An antibody Fv against a Sphingobium S4 domain protein

The site on this RNA-binding S4 domain-containing protein from Sphingobium posed a mixed chemical problem. Its arginines called for acidic or hydrogen-bonding partners, while a tryptophan and several prolines offered nonpolar surface, and nearby glutamates reversed the local charge. All structures and binding outcomes here were predicted from modeled complexes, and none was measured.

Target sequence: MADSAPAGNHGPSLRIDKFLWFARLAKSRSMAQKMAEDGHIRLNGRRIERAHSPVRAGDLITFPHPSGVRVVRVVQLPGRRGPAPEAQTCYEELKLGN

Starting Fv: VH: QVQLVQSGAEVKKPGSSVKVSCKASGGNFSRVAVSWVRQAPGQGLEYLGYIVILKGTGNYNEKFKGRVTITADKSTSTAYMELSSLRSEDTAVYYCARYLLELVGTPTYLYVWGQGTMVTVSS VL: DVVMTQSPLSLPVTLGQPASISCRSSQSLLDDDGDIDPNWFQQRPGQSPRRLIYKLSDRDSGVPDRFSGSGSGTDFTLKISRVEAEDVGVYYCMQTYSDLPTFGQGTKLEIK

Folding the sequences together gives this model.
């Protein structure tokens, strides 16, 4: 657990590139890193440019996918790239339409 | 602490259906996935499929070709597996199992299995 | 589908002696992090399965250190350094790399 932090920064975090890779939202580790570094990801509405941006439960991540733009809410932070059933428990899909 | 308790043994006729329940206690049911595995007498383990509780969806073993349906009821913390068009070769012990997610900052938890449900298909 | 193939299927062992069970996958289980994702389960007679090893070599809580896992991308081994009477049962490897987990056929360990 993080030491002394402003309100709203409590609790564990995970780099966004690892989160996308561990949760099976990116098909390769390098793709997760590239999406973040190329500015293709929004975290809580803000565009990010760093693969190490911290993600916490409750955060919203918007990112590109072949089927269109996806928006997910982080439910829990995986400590590894685990089996597909585990990975899918880490987020919920939000519908944006197009 | 986390437990999976399954419904009791069933005897079924060929062509009928069976629905096995798996009630979870302990932990957060909405944050888990429940897997179903079966074991015919004297045989090995065979994976049937899983459901991600939060999503209400999952994936199935294609071998069962639309005969298996896996569902969940969040209000009762219960997952279900239904197998239709039963045949004698579907006689098996059916297990539910839960993957315990390794989370950032928490210890690894055990992979938890239900006690099994014997389903016997005979005329 | 990823096929997991175990050998031997039957393994009689003298108490106190080592045992070794092999499992081979039809494709590499090595991921981009360098992790390898086989699991090993033990099923004692009349009981539900119990996970022993995950992520190639990590023991689950409460699993004795006489159990160890090792291997490379397609070839995996479960070792028991000194077999005890309570180790009788069937051992399964399982892959979780693909979207649908699959098991090996099982290896029945018996005391001679």

Numbering is sequential along each chain. Antibody residues are marked heavy or light, and unmarked residues belong to the target. Each mutant was built on and compared with the baseline, the best design up to that point.

1. Heavy Y50M, heavy V104E and light D33W came together. The tyrosine had touched P85 and Q88, the valine L14 and L77, and the aspartate W21 and R29. Carrying these changes, the Fv was predicted to bind far more weakly than the baseline. No reliable pose emerged, so the loss could not be traced to one change.

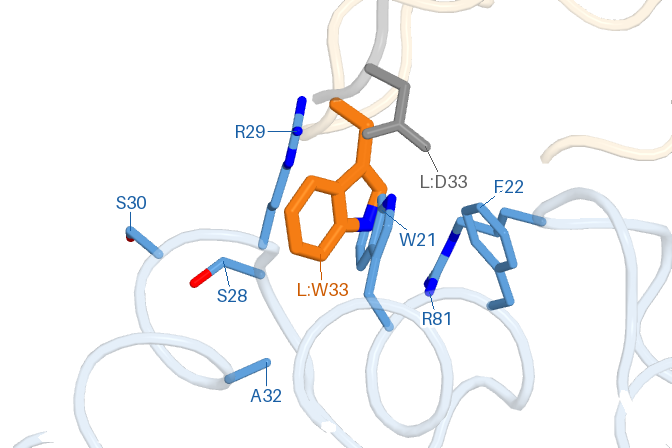
Light D33W is overlaid on the baseline pose near W21 and R29, with the old side chain gray, the new one orange and target residues blue. In every panel, a dashed line is a polar contact in that particular model; only those that persist from model to model count as bonds in the text.

2. Heavy R31H replaced an arginine that lay against V75 and Q76 and hydrogen-bonded to Q76 through its backbone. The change was predicted to be about neutral and was not kept. Histidine lost the bond but covered both residues, which may have sufficed.

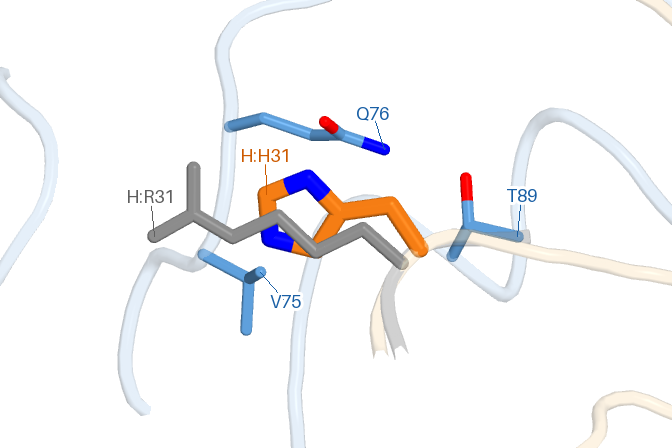
Heavy R31H is shown with V75, Q76 and T89.

3. Heavy R31N, heavy Y50N and heavy L54K altered residues touching V75 and Q76, P85 and Q88, and E92, respectively. In the modeled complex, this mutant bound about as favorably as the baseline, which stayed. Heavy N31 met T89, heavy N50 retained only P85, and heavy K54 formed a salt bridge with E92. Gains may have offset losses.

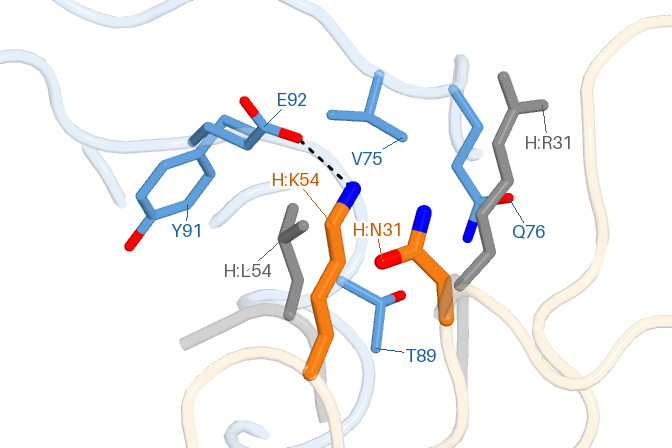
Heavy R31N and heavy L54K are shown with V75, T89 and E92.

4. Heavy V52W, heavy L100H and heavy V104F introduced three rings. Heavy V52 had rested on Q88 and T89, heavy L100 had grazed E86, and heavy V104 had met L14 and L77. Predicted engagement faded sharply. The complex could not be placed with confidence, perhaps because of the added bulk.

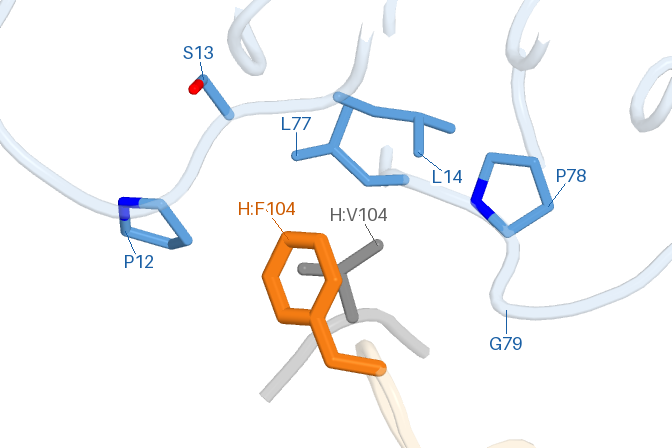
Heavy V104F is shown with L14, L77 and P78.

5. Light D33H, light T96I and light Y97W changed the aspartate paired with R29 and two residues whose backbones bonded to R24. With these changes, the Fv was expected to bind much like the baseline, which was retained. Light H33 traded the salt bridge for packing on R29 and hydrogen bonds to S30. Both R24 bonds survived, plausibly because they needed no particular side chain.

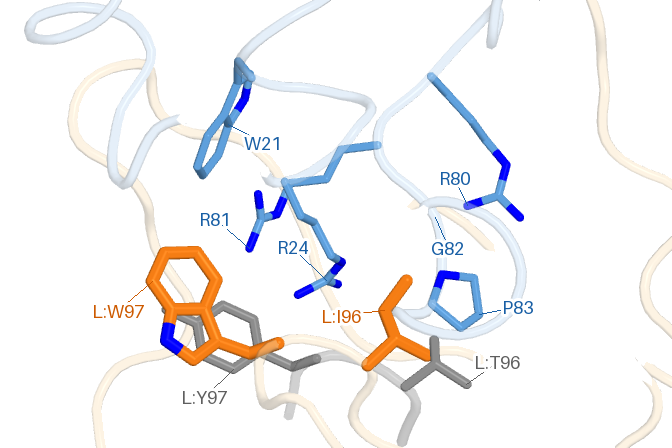
Light T96I and light Y97W are shown with R24, G82 and P83.

6. Heavy K55S shortened a lysine that touched Q88 and hydrogen-bonded to Y91. The prediction was a roughly neutral change, and it was set aside. Serine made no lasting contact, but heavy Y109 reached R80 and heavy Y50 settled against Q88, possibly compensating.

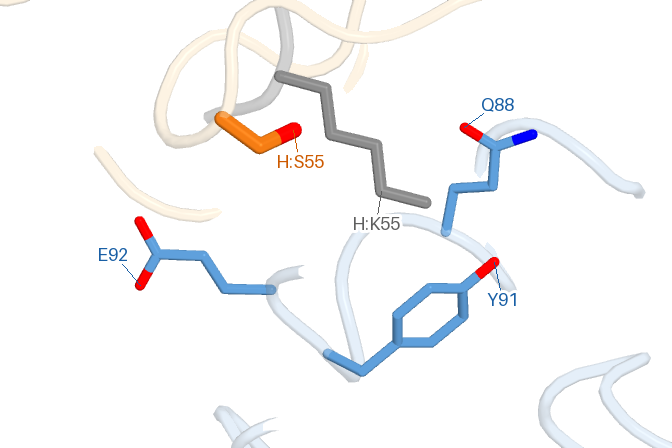
Heavy K55S is shown with Q88, Y91 and E92.

7. Heavy L103I moved the branch point of a side chain resting on Q76. In the model, the mutant bound about as well as the baseline and did not replace it. Isoleucine also rested on Q76, suggesting that either shape served.

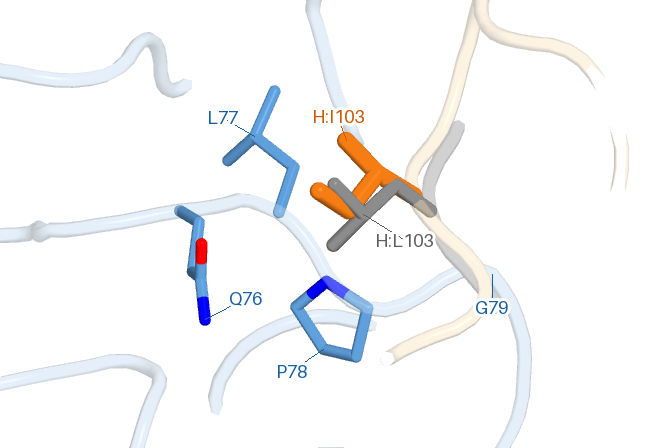
Heavy L103I is shown with Q76 and L77.

8. Heavy R31K, light D33P and light D99E were combined. The arginine had contacted V75 and Q76, light D33 had held W21 and R29, and light D99 had only brushed A84 and Q88. Predicted engagement intensified, and this mutant became the baseline. Lysine preserved the arginine's contacts, while proline kept W21 packing but lost the R29 salt bridge. Light E99 formed a salt bridge with R24, so its extra methylene may have helped, although no mutant isolated it.

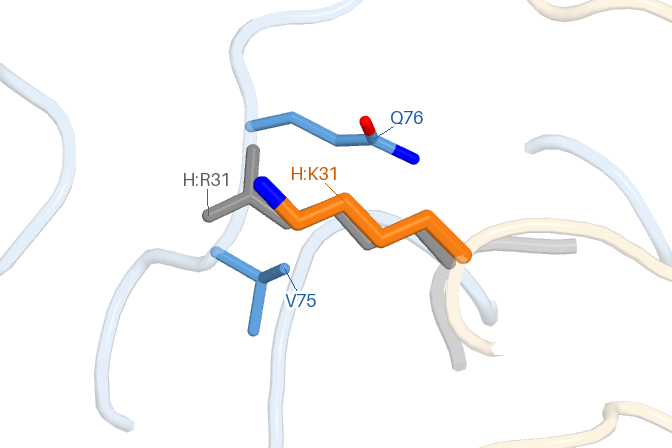
Heavy R31K is shown with V75 and Q76.

9. Light P38L changed a CDR-L1 residue with no persistent target contact. Carrying it, the Fv was predicted to bind about the same, so proline stayed. Leucine also made no stable contact, which probably explained the indifference.

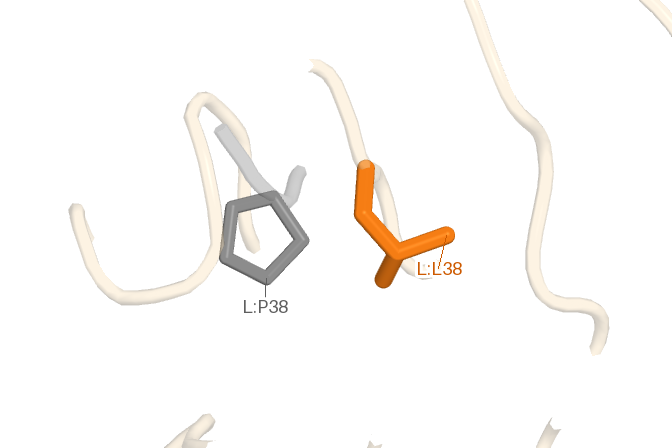
Light P38L is shown with no target residue close enough to draw.

10. Heavy Y50L removed the ring that lay on P85 and the hydrogen bond to Q88. The computed verdict was a far worse binder, with no dependable pose. Yet asparagine had been tolerated here in mutant 3, alongside other changes. The position may therefore have favored a flat, polar-tipped side chain over a purely aliphatic one.

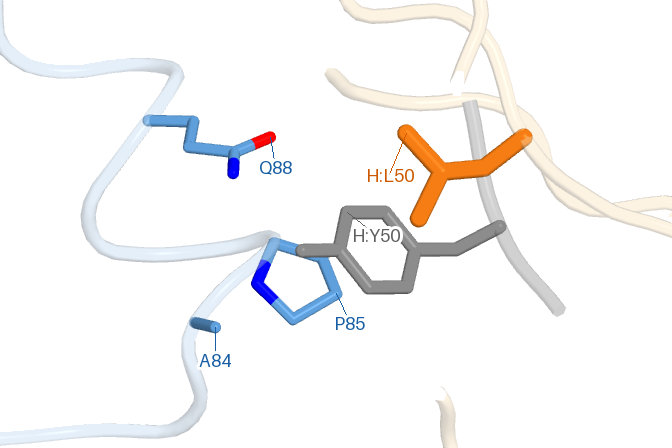
Heavy Y50L is shown with A84, P85 and Q88.

11. Heavy V32S and heavy Y99G accompanied light P33D, a return to the starting residue. The valine had grazed T89, the tyrosine had touched P83, and the proline W21. The modeled mutant bound more favorably and became the baseline. Neither new heavy residue held the target, but light D33 regained its R29 salt bridge. The pose shifted, bringing heavy P107 onto R80 and heavy Y109 onto P83 and P85. Charge pairing, a resettled CDR-H3 or both could have contributed.

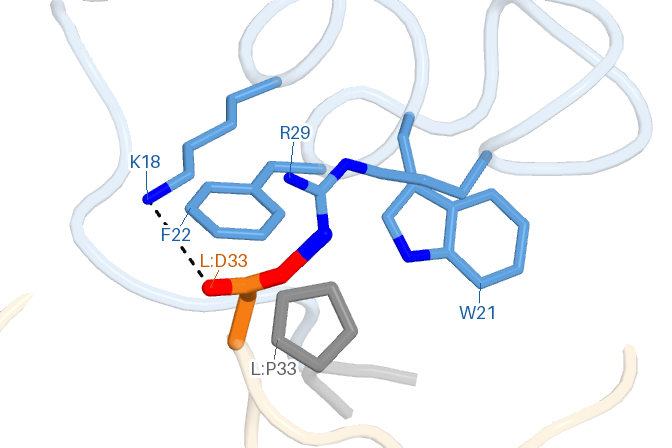
Light P33D is shown with W21 and R29.

12. Heavy A33W, heavy V52Y and heavy V104L enlarged three side chains. The first had touched P85 and the second Q88, while the third no longer had a regular partner. Engagement was predicted to fall steeply. No trustworthy pose remained to explain why, though crowding near P85 and Q88 was plausible.

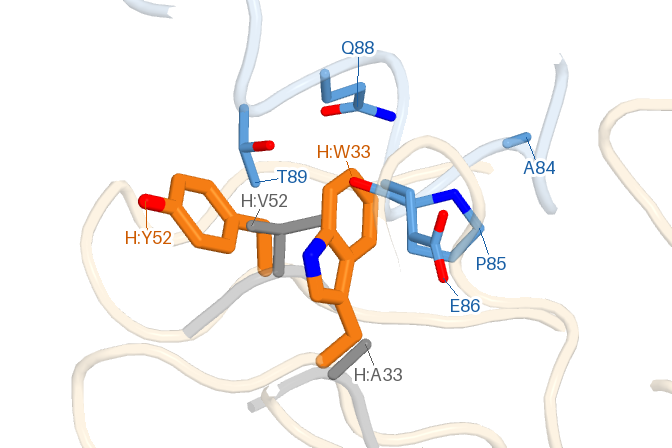
Heavy V52Y and heavy A33W are overlaid on the baseline pose near P85, Q88 and T89.

13. Heavy Y50V, light D31I and light D33Y replaced the tyrosine at P85 and Q88 and the aspartates at W21 and R29. With these changes, the Fv was expected to be a far weaker binder. Its placement was uncertain. Mutant 10 suggested that an aliphatic replacement for heavy Y50 could suffice, but losing two acids beside a basic patch may also have hurt.

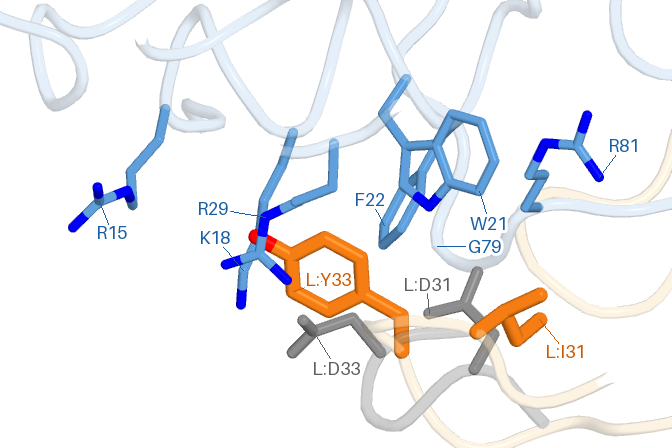
Light D33Y and light D31I are overlaid on the baseline pose near K18, W21 and R29.

14. Heavy Y109P replaced a CDR-H3 tyrosine lying on P83 and P85. The prediction was a far better binder, which became the baseline. Proline kept the P83 contact and the pose shifted: heavy G105 made a backbone-to-backbone hydrogen bond with G79, heavy P107 gained G82, and heavy K31 regained Q76. Proline restricts backbone rotation and may have shaped CDR-H3 to match the target loop.

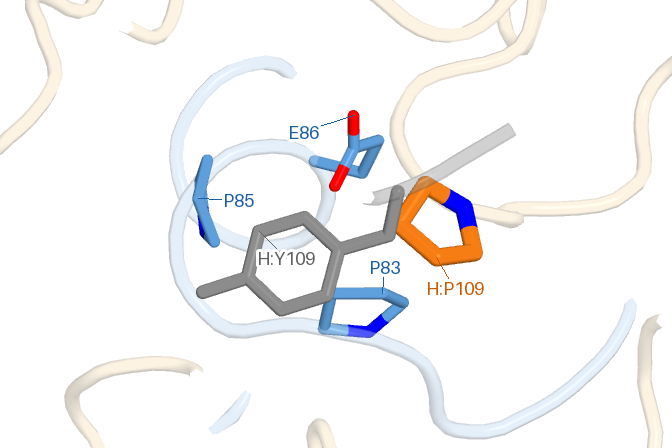
Heavy Y109P is shown with P83, P85 and E86.

15. Heavy L54V, heavy L101Q and light S98G came together. Heavy L54 had touched V75 and E92, heavy L101 had nestled among Q76, P78 and E86, and the serine had skimmed R24. In the modeled complex, the mutant bound less favorably than the baseline. Valine lost V75 and glutamine merely brushed Q76. The lost packing probably outweighed a new backbone bond from light G98 to R24, though no change was tested alone.

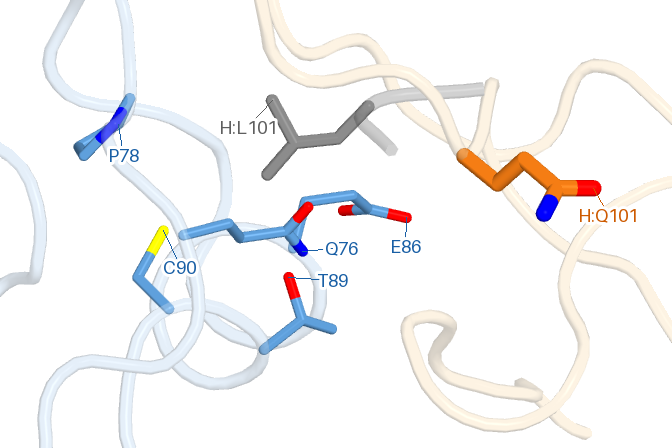
Heavy L101Q is shown with Q76, P78 and E86.

16. Heavy P107N replaced a proline fitted against P78, R80, G82 and E86. Predicted engagement weakened, and the baseline stood. Asparagine kept G82 and bonded to R80 through its backbone but lost the other packing, suggesting that the compact ring was worth more than an added hydrogen bond.

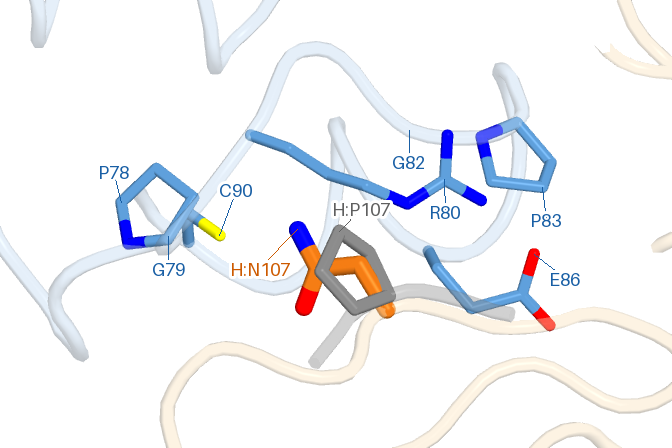
Heavy P107N is shown with P78, R80, G82 and E86.

Mutant 14 was the best design overall, with a confidently modeled interface and far better predicted binding than the start. It carried heavy R31K, heavy V32S, heavy Y99G, heavy Y109P and light D99E.

Final Fv: VH: QVQLVQSGAEVKKPGSSVKVSCKASGGNFSKSAVSWVRQAPGQGLEYLGYIVILKGTGNYNEKFKGRVTITADKSTSTAYMELSSLRSEDTAVYYCARGLLELVGTPTPLYVWGQGTMVTVSS VL: DVVMTQSPLSLPVTLGQPASISCRSSQSLLDDDGDIDPNWFQQRPGQSPRRLIYKLSDRDSGVPDRFSGSGSGTDFTLKISRVEAEDVGVYYCMQTYSELPTFGQGTKLEIK

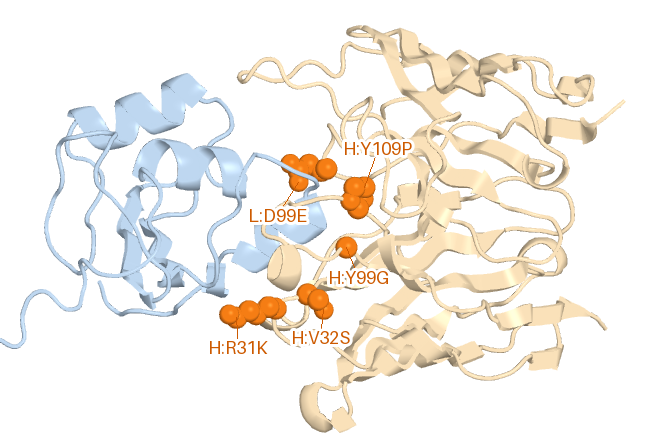
The whole final complex is shown with the target pale blue, the binder pale orange and side chains that differ from the start as orange spheres.

The predictions favored an acidic light chain facing the target's arginines. Light D33 paired with R29, light D35 and light D37 with R80, and light E99 with R24, while light D31 and light D32 lay against W21. None of these was tested alone, and the R29 bridge was dispensable in some combinations.

On the heavy chain, they favored compact nonpolar side chains along the stretch from P78 to E86: heavy L101, heavy P107 and heavy P109, with the two prolines supported by single changes. Heavy Y50 suited P85 and Q88, accompanied by the small heavy A33 and heavy V52, whereas heavy positions 31, 55 and 103 tolerated the substitutions tried. The models argued against aliphatic replacements for heavy Y50 and asparagine at heavy 107 and, less certainly, against a polar residue at heavy 101 or large aromatics at heavy 33, heavy 52 and light 33.